# Fitting a minibinder to the loops of a Nudix hydrolase

The surface this binder covers is largely a stretch of loops and strands, with the target's N-terminal helix along one side. It mixes charged side chains with prolines, small residues and backbone groups available for hydrogen bonding. The target is a Nudix hydrolase domain-containing protein from Actinomycetota, and the binder is a three-helix protein of 65 residues.

Target sequence: MATPEFVLRLRERIGTELLWLTGVTAVILREEPALEVLLVRRADTGAWTAVTGIIDPGETVAGTARREAQEEAGVEIEVERLVQVHTLPPMQYPHGDRSQYLDHVVRCRWISGEAHVADDESTEVGWFAPDALPPMSGDHRARIERALSDEPGCSLD

Starting binder: GLSYREPYRLYREFIREIKGDEEIHQAYEDILAIEEEDPELYEELYQALFEKMQELFEEFVEENQ

In silico complex, binder last:
Amino acid sequence: MATPEFVLRLRERIGTELLWLTGVTAVILREEPALEVLLVRRADTGAWTAVTGIIDPGETVAGTARREAQEEAGVEIEVERLVQVHTLPPMQYPHGDRSQYLDHVVRCRWISGEAHVADDESTEVGWFAPDALPPMSGDHRARIERALSDEPGCSLD
Amino acid sequence: GLSYREPYRLYREFIREIKGDEEIHQAYEDILAIEEEDPELYEELYQALFEKMQELFEEFVEENQ
Repeated sequence: MATPEFVLRLRERIGTELLWLTGVTAVILREEPALEVLLVRRADTGAWTAVTGIIDPGETVAGTARREAQEEAGVEIEVERLVQVHTLPPMQYPHGDRSQYLDHVVRCRWISGEAHVADDESTEVGWFAPDALPPMSGDHRARIERALSDEPGCSLD
Repeated sequence: GLSYREPYRLYREFIREIKGDEEIHQAYEDILAIEEEDPELYEELYQALFEKMQELFEEFVEENQ
């Protein structure tokens, strides 16, 4: 899955100008035999991240999380709760586009499917214990930690 | 029109070309390791690596047009 069609149509009008988008970070957990988080490894940087994606027009937060989990890792999930809504720093891609996301972090439970590399934007998929997460940015680690926490409600920061 | 779609196709092809490049991945990991201790150096090195990635992509585009 590549850049969504609606983004491509907007880019035809605005070029590389900053585009304000909405996104999902799906923190997918399984509890047996031990608590683990599903992560994917980016093909470009080698960085490990949770399953993420752009929310398409008409899609719900939960629907996006389910779609991206299937597209990136071939797993079915249940979306349990929204744990954080927060603005990510602006980003720029090597092809010139600039984007900034209002991100929706959701805690999810693995239902079925054997996790595997299911698209060409990742090189690896794996389950990791929360106390042995691979290298990642501080911001990404914080999203995962928020989803693991027992804190009630949703962070708005 | 459709001229803005070509960079996305080329970028996907570029990513497939560098997929799993251990030198690129190791550079990003090394930079991540300093983020908390020295955020200014982190930003400088991240920007430098990003600029190198832009150069590689531009070179890829020239070779594939």

At the outset, the binder's first helix runs from the target's N-terminal helix to its loops around D44 and D120. The second lies across target T45 and reaches G138, while the third covers target Q92 to H95. All structures here are modeled, so every effect on binding is a prediction rather than a measurement. Each variant is built from the best design so far and compared with it.

## The first helix and its neighbors

What happens with G20->K, at the end of the binder's first helix? The predicted effect is positive, and the substitution is kept. The glycine only grazes target A43 and T123, and the lysine has no lasting partner. Nearby, binder H25 moves a hydrogen bond from the backbone of target G46 to that of D44, and binder E29 trades a salt bridge with target R41 for packing against P135. The benefit may be indirect, perhaps from replacing a flexible glycine with a residue better suited to a helix.

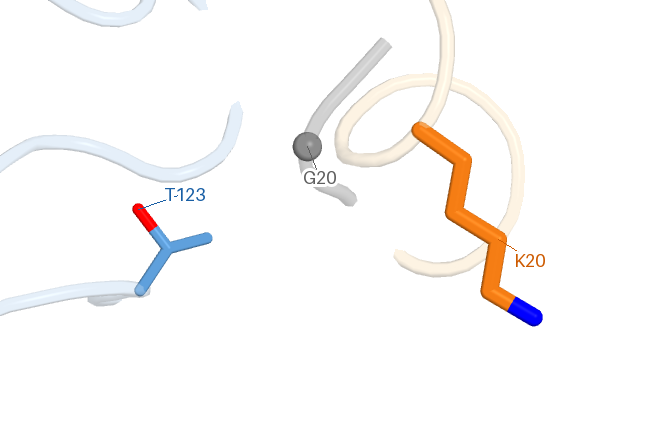
G20->K beside target T123, with the old side chain in gray, the new one in orange and the target in blue. These views use one predicted model apiece and draw its polar contacts as dashes; the discussion ignores those that don't recur across predictions.

How does Y4->W/H25->T, spanning the first and second helices, fare? It is expected to reduce affinity sharply. Binder Y4 normally rests against target R11 and E12, while binder H25 hydrogen-bonds to the backbone of target A43 and D44. The variant cannot be placed reliably on the target, so there are no new contacts to interpret.

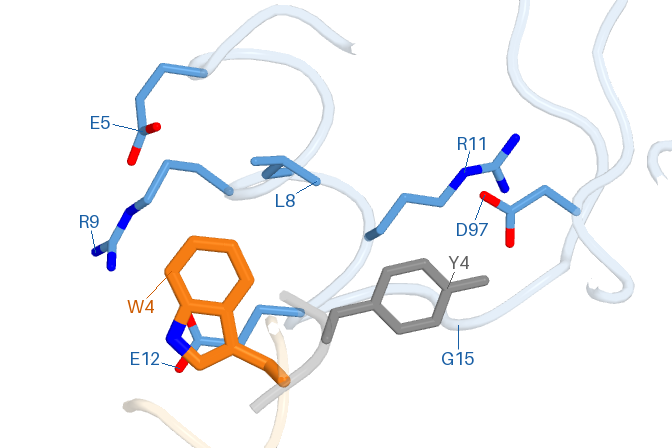
Y4->W with target E5, L8, R9, R11, E12, G15 and D97.

What about P7->I/I34->V, in the same two helices? This pair is expected to enhance affinity, and both substitutions carry forward. Neither original residue holds on to the target. Binder I7 now brushes target H95, V34 stays free, and binder H25 loses its hydrogen bond to target D44. Removing a proline could steady the first helix, but the contacts explain little and neither substitution is tested alone.

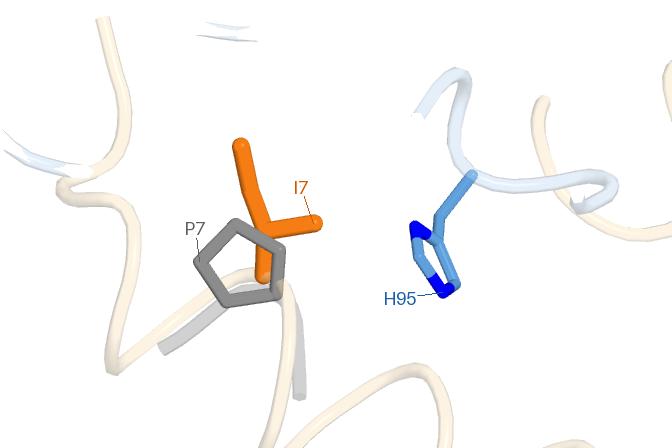
P7->I with target H95.

Does R12->Q/F50->L, in the first and third helices, make a difference? The predicted effect is neutral, and the pair is not adopted. Binder position 12 gives up its salt bridge to target D120 for a faint touch on M1 and A2. Binder L50 covers target Q92, Y93 and P94 as the phenylalanine does, suggesting that this patch can accept a hydrophobic side chain without a ring.

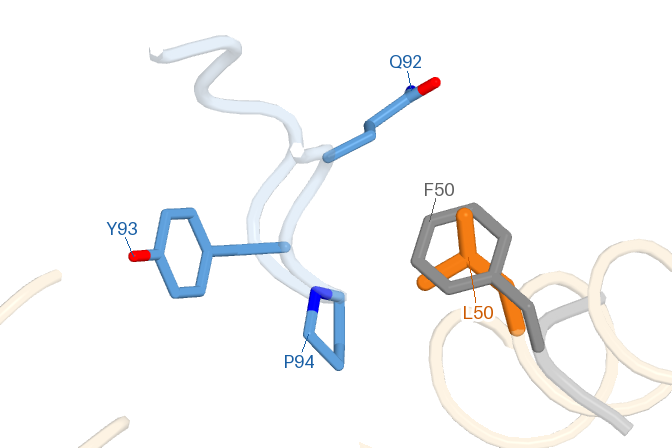
F50->L with target Q92, Y93 and P94.

## Around the target's D44 loop

What does Y4->W/Y28->S do to the first two helices? The predicted effect is strongly negative. Binder W4 spreads over target R11, E12, G15 and T16 and forms hydrogen bonds there, but lacks the tyrosine's bond to target D97. Binder S28 still touches target T45 and bonds to its backbone, though with no ring to lay against it. The new contacts apparently fail to replace what one or both tyrosines supply.

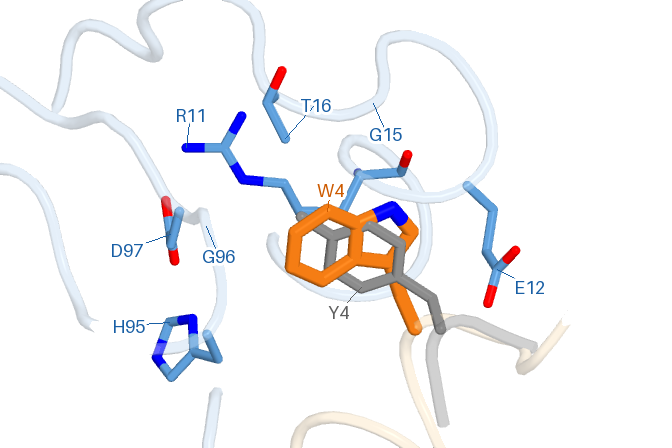
Y4->W with target R11, E12, G15, T16 and H95 to D97.

And I15->Y/Y28->P, again one substitution in each of those helices? Affinity is expected to fall steeply. Binder I15 lies against target A43 and D44, whereas Y15 contacts only D44, adding a bond to its backbone. Binder P28 still meets target T45, but binder H25 loses its bond to target A43. Proline lacks the backbone NH that a helix relies on, so distortion of the second helix is one plausible cause.

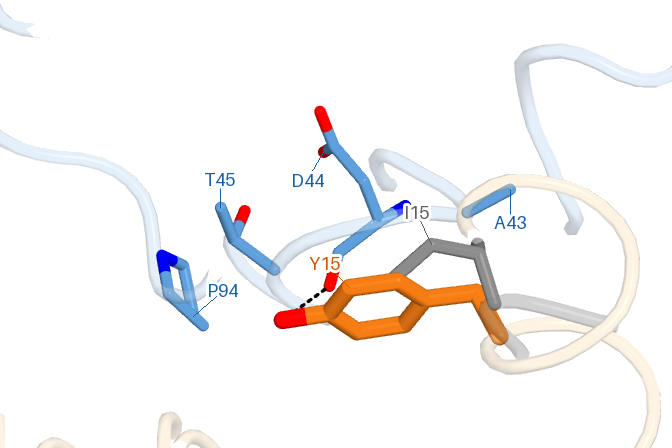
I15->Y with target A43, D44, T45 and P94.

Where does R12->H/I15->R, within the first helix, lead? It is expected to reduce affinity. Binder H12 keeps only a glancing contact with target D120 in place of a salt bridge. Binder R15 forms salt bridges with target D44 and E121, but also approaches the positive charge of target R42. That repulsion, or the loss of isoleucine's packing, may outweigh the new attractions.

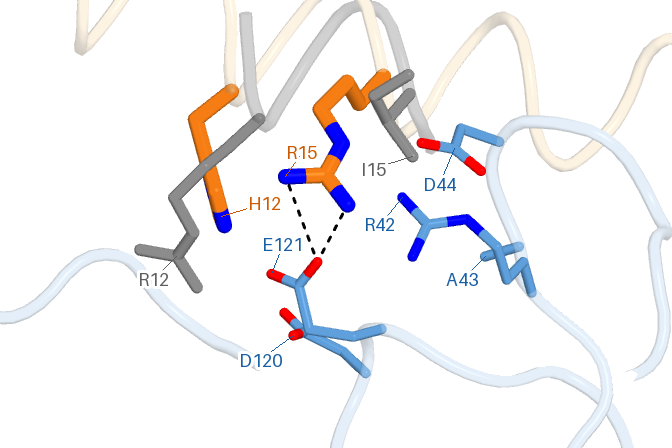
R12->H/I15->R with target R42, A43, D44, D120 and E121.

## Along the first and second helices

How much does E35->D, late in the second helix, matter? Its predicted effect is large and negative. Binder E35 hydrogen-bonds to the backbone of target G138, while D35 finds no stable contact and the binder shifts on the target. Aspartate has the same charge but is one methylene shorter, which points to reach as the important property.

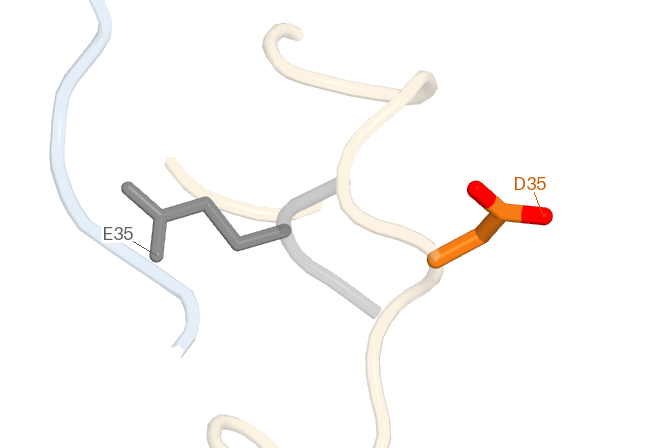
E35->D, with the old binder laid onto the new pose and no target residue near enough to draw.

What comes of R5->I/H25->L, which puts a hydrophobic residue in each helix? A large reduction in affinity is expected. Binder I5 touches target E12 but cannot reproduce arginine's salt bridges to E5 and E12. Binder L25 bonds to target R41 through its own backbone, giving up histidine's bond to target A43 and its packing on T45 and G46. Both sites lose polar interactions, and either loss could be responsible.

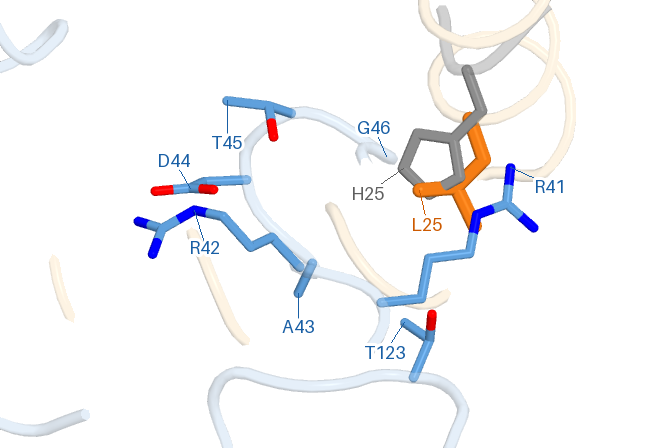
H25->L with target R41 to G46 and T123.

What is the effect of K19->M, near the end of the first helix? This single substitution is expected to reduce affinity greatly. Binder K19 lies against target A43 and T123, but methionine settles on D44 and T45. Binder I15 and H25 then lose their contacts with target A43, and binder I18 loses target D44. Though similar in length to lysine, methionine seems to disturb how its neighbors fit the loop.

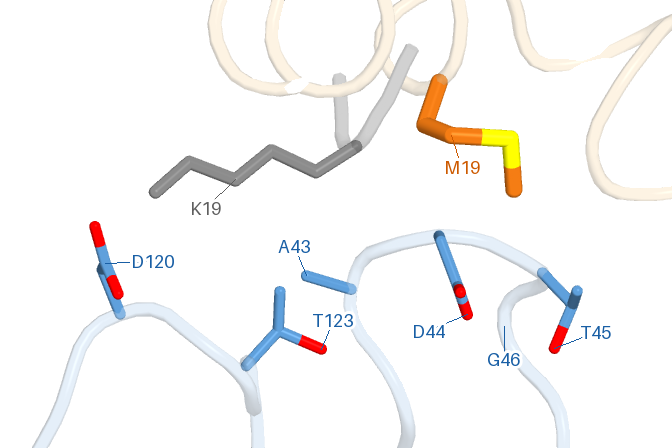
K19->M with target A43 to G46, D120 and T123.

How about R12->Y/R16->M, one turn apart on the first helix? Predicted affinity is about unchanged, so the best design so far stands. Each binder arginine forms a salt bridge with target D120. In their place, Y12 hydrogen-bonds to that aspartate, and both new side chains pack against it. Charge pairing here appears replaceable.

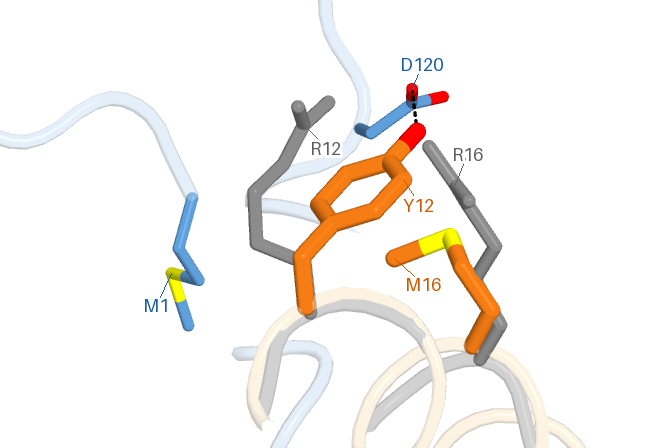
R12->Y/R16->M with target M1 and D120.

What follows from Y28->F/E35->K, both in the second helix? The predicted effect is heavily negative. Binder F28 retains the packing on target T45 and adds G46. Binder K35 leans on target P135 instead of bonding to G138, and the binder shifts position. The resemblance to E35->D makes position 35 the likelier cause, although the missing tyrosine hydroxyl could also contribute.

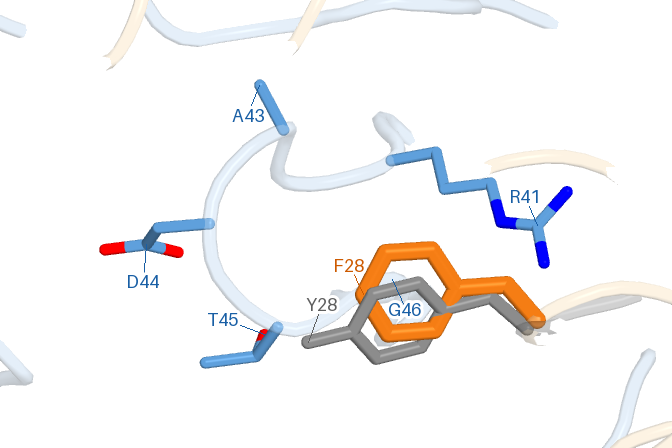
Y28->F with target R41 and A43 to G46, the old binder laid onto the new pose.

What if each helix takes a lysine, in R12->K/E29->K? The variant is expected to enhance affinity and becomes the best design so far. Binder K12 lets go of target D120, while K29 rests on target P135 as the glutamate does. Farther away, binder Y8 switches its hydrogen bonding from target D97 to T3, and binder R5 adds packing against target E12. Similar rearrangements occur in variants that fare badly, so the contacts do not clearly explain the gain.

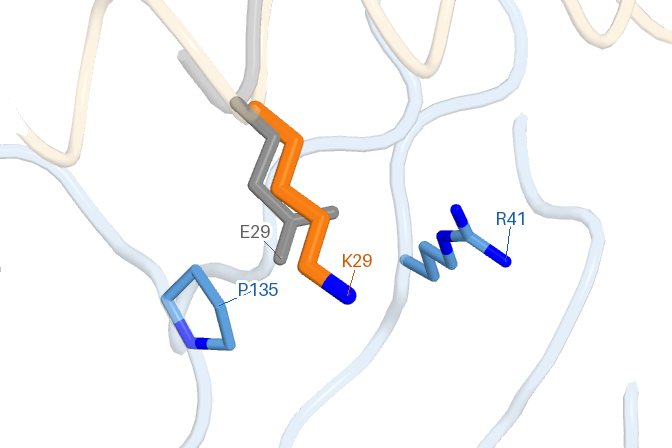
E29->K with target R41 and P135.

## The central loop and the margins of the interface

How does this design respond to I15->Y/Y28->S? The pair is expected to reduce affinity substantially. Binder Y15 keeps isoleucine's contact with target D44, adds a hydrogen bond to it and reaches E121. Binder S28 bonds to the backbone of target T45, but neither it nor binder H25 now packs against that threonine. Uncovering T45 may cost more than the hydrogen bonds return, or tyrosine may be too bulky at position 15.

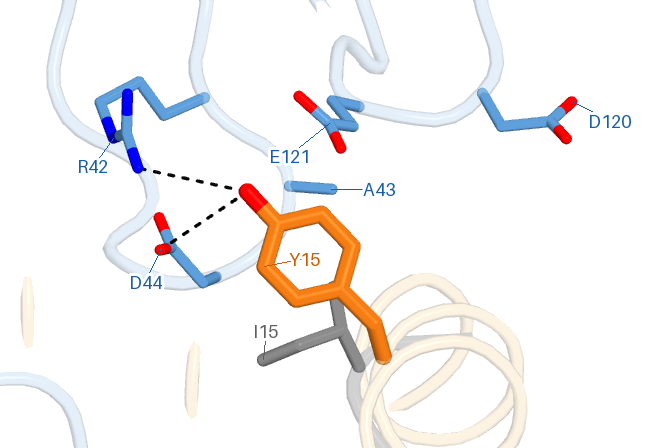
I15->Y with target R42, A43, D44, D120 and E121.

What do two leucines, R5->L/H25->L, bring? Their predicted effect is strongly negative. Binder L5 touches target E12 without the salt bridges to E5 and E12. Binder L25 leaves target A43, T45 and G46 for T123 and a main-chain bond to R41. As with R5->I/H25->L, hydrocarbon seems a poor replacement for at least one of these polar side chains.

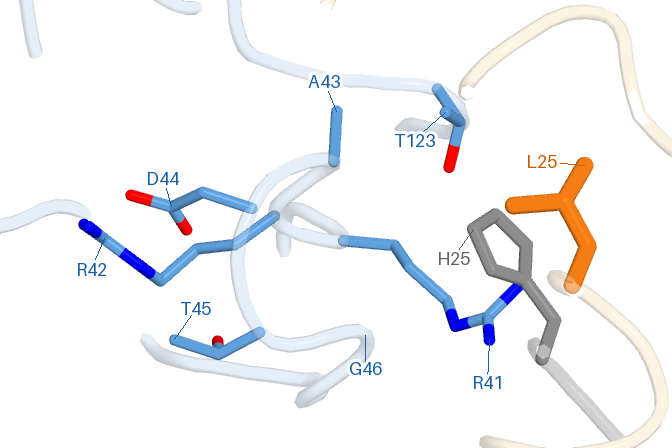
H25->L with target T123 and the stretch from R41 to G46.

What about the polar pair Y4->Q/H25->D? Expected affinity drops a long way. Binder Q4 retains target R11 but loses tyrosine's contacts with L8 and D97. Binder D25 forms a salt bridge with target R41 while abandoning histidine's hold on A43, T45 and G46. An attractive charge pair apparently does not make up for the lost fit.

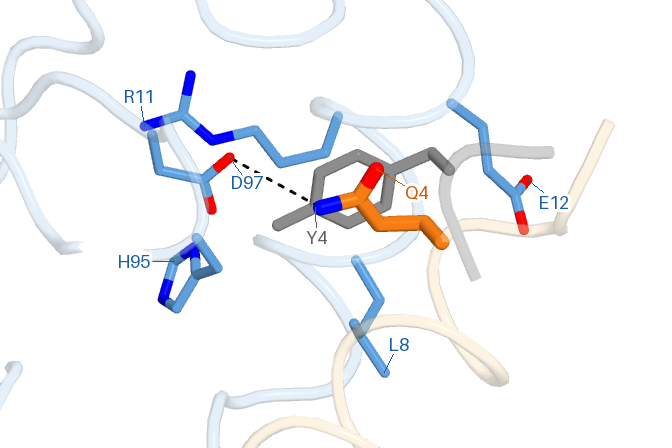
Y4->Q with target L8, R11, E12, H95 and D97.

What does Y42->I, in the third helix, change? The predicted effect is sharply negative. Neither side chain makes sustained contact with the target, yet binder H25 loses its packing on target T45 and binder K29 leaves target P135, even as the first helix gains contacts around target D120 to S122. Direct contacts cannot explain this result; the tyrosine may help hold the binder's helices in position.

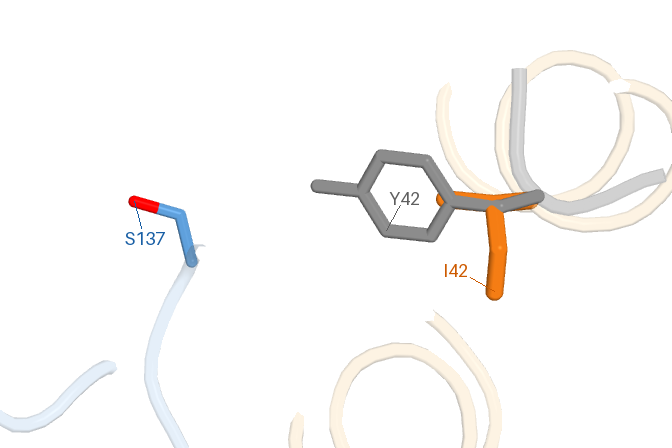
Y42->I with target S137.

## What this surface wants from a binder

The best design overall carries P7->I/R12->K/G20->K/E29->K/I34->V. Its interface is modeled with confidence, and it is predicted to bind far better than the starting design.

Final binder: GLSYREIYRLYKEFIREIKKDEEIHQAYKDILAVEEEDPELYEELYQALFEKMQELFEEFVEENQ

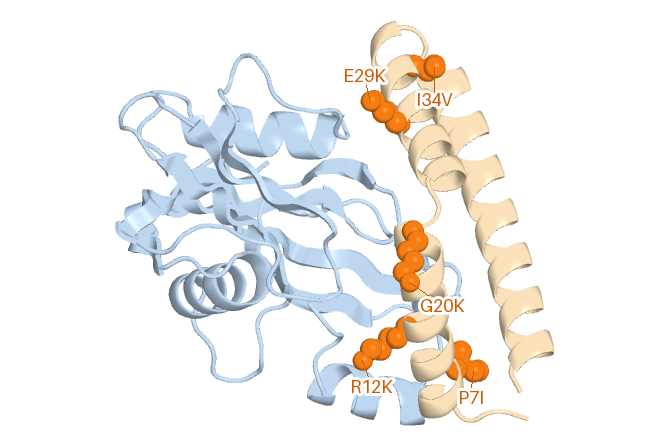
The whole final complex, with the target in pale blue, the binder in pale orange and the side chains that differ from the start as orange spheres.

The predictions favor preserving the main contacts and adjusting the residues around them. Single substitutions give the clearest guidance: a glutamate at binder position 35, long enough to reach the backbone of target G138, and a lysine at 19 against target A43 and T123. They also favor binder K20 and Y42, although neither has a steady partner on the target.

Paired substitutions support the rest less directly. Near the target's N-terminal helix, the predictions favor binder Y4, which combines packing with a hydrogen bond to target D97, and binder R5, opposite target E5 and E12. Along target A43 to G46, they favor a compact hydrophobic residue at binder position 15, a hydrogen-bonding histidine at 25 and an aromatic ring at 28. Binder Y8 meets target T3, and binder Y11, F50 and F57 cover the patch around target P94 and H95. Of these, only F50 is varied, and leucine appears acceptable there.

Binder positions 12 and 16 look tolerant, since their salt bridges to target D120 can be given up. Elsewhere, the predictions argue against proline within the contacting helices, against shortening a side chain that has to reach the target's backbone, and against trading an existing fit on the D44 loop for a new hydrogen bond or salt bridge.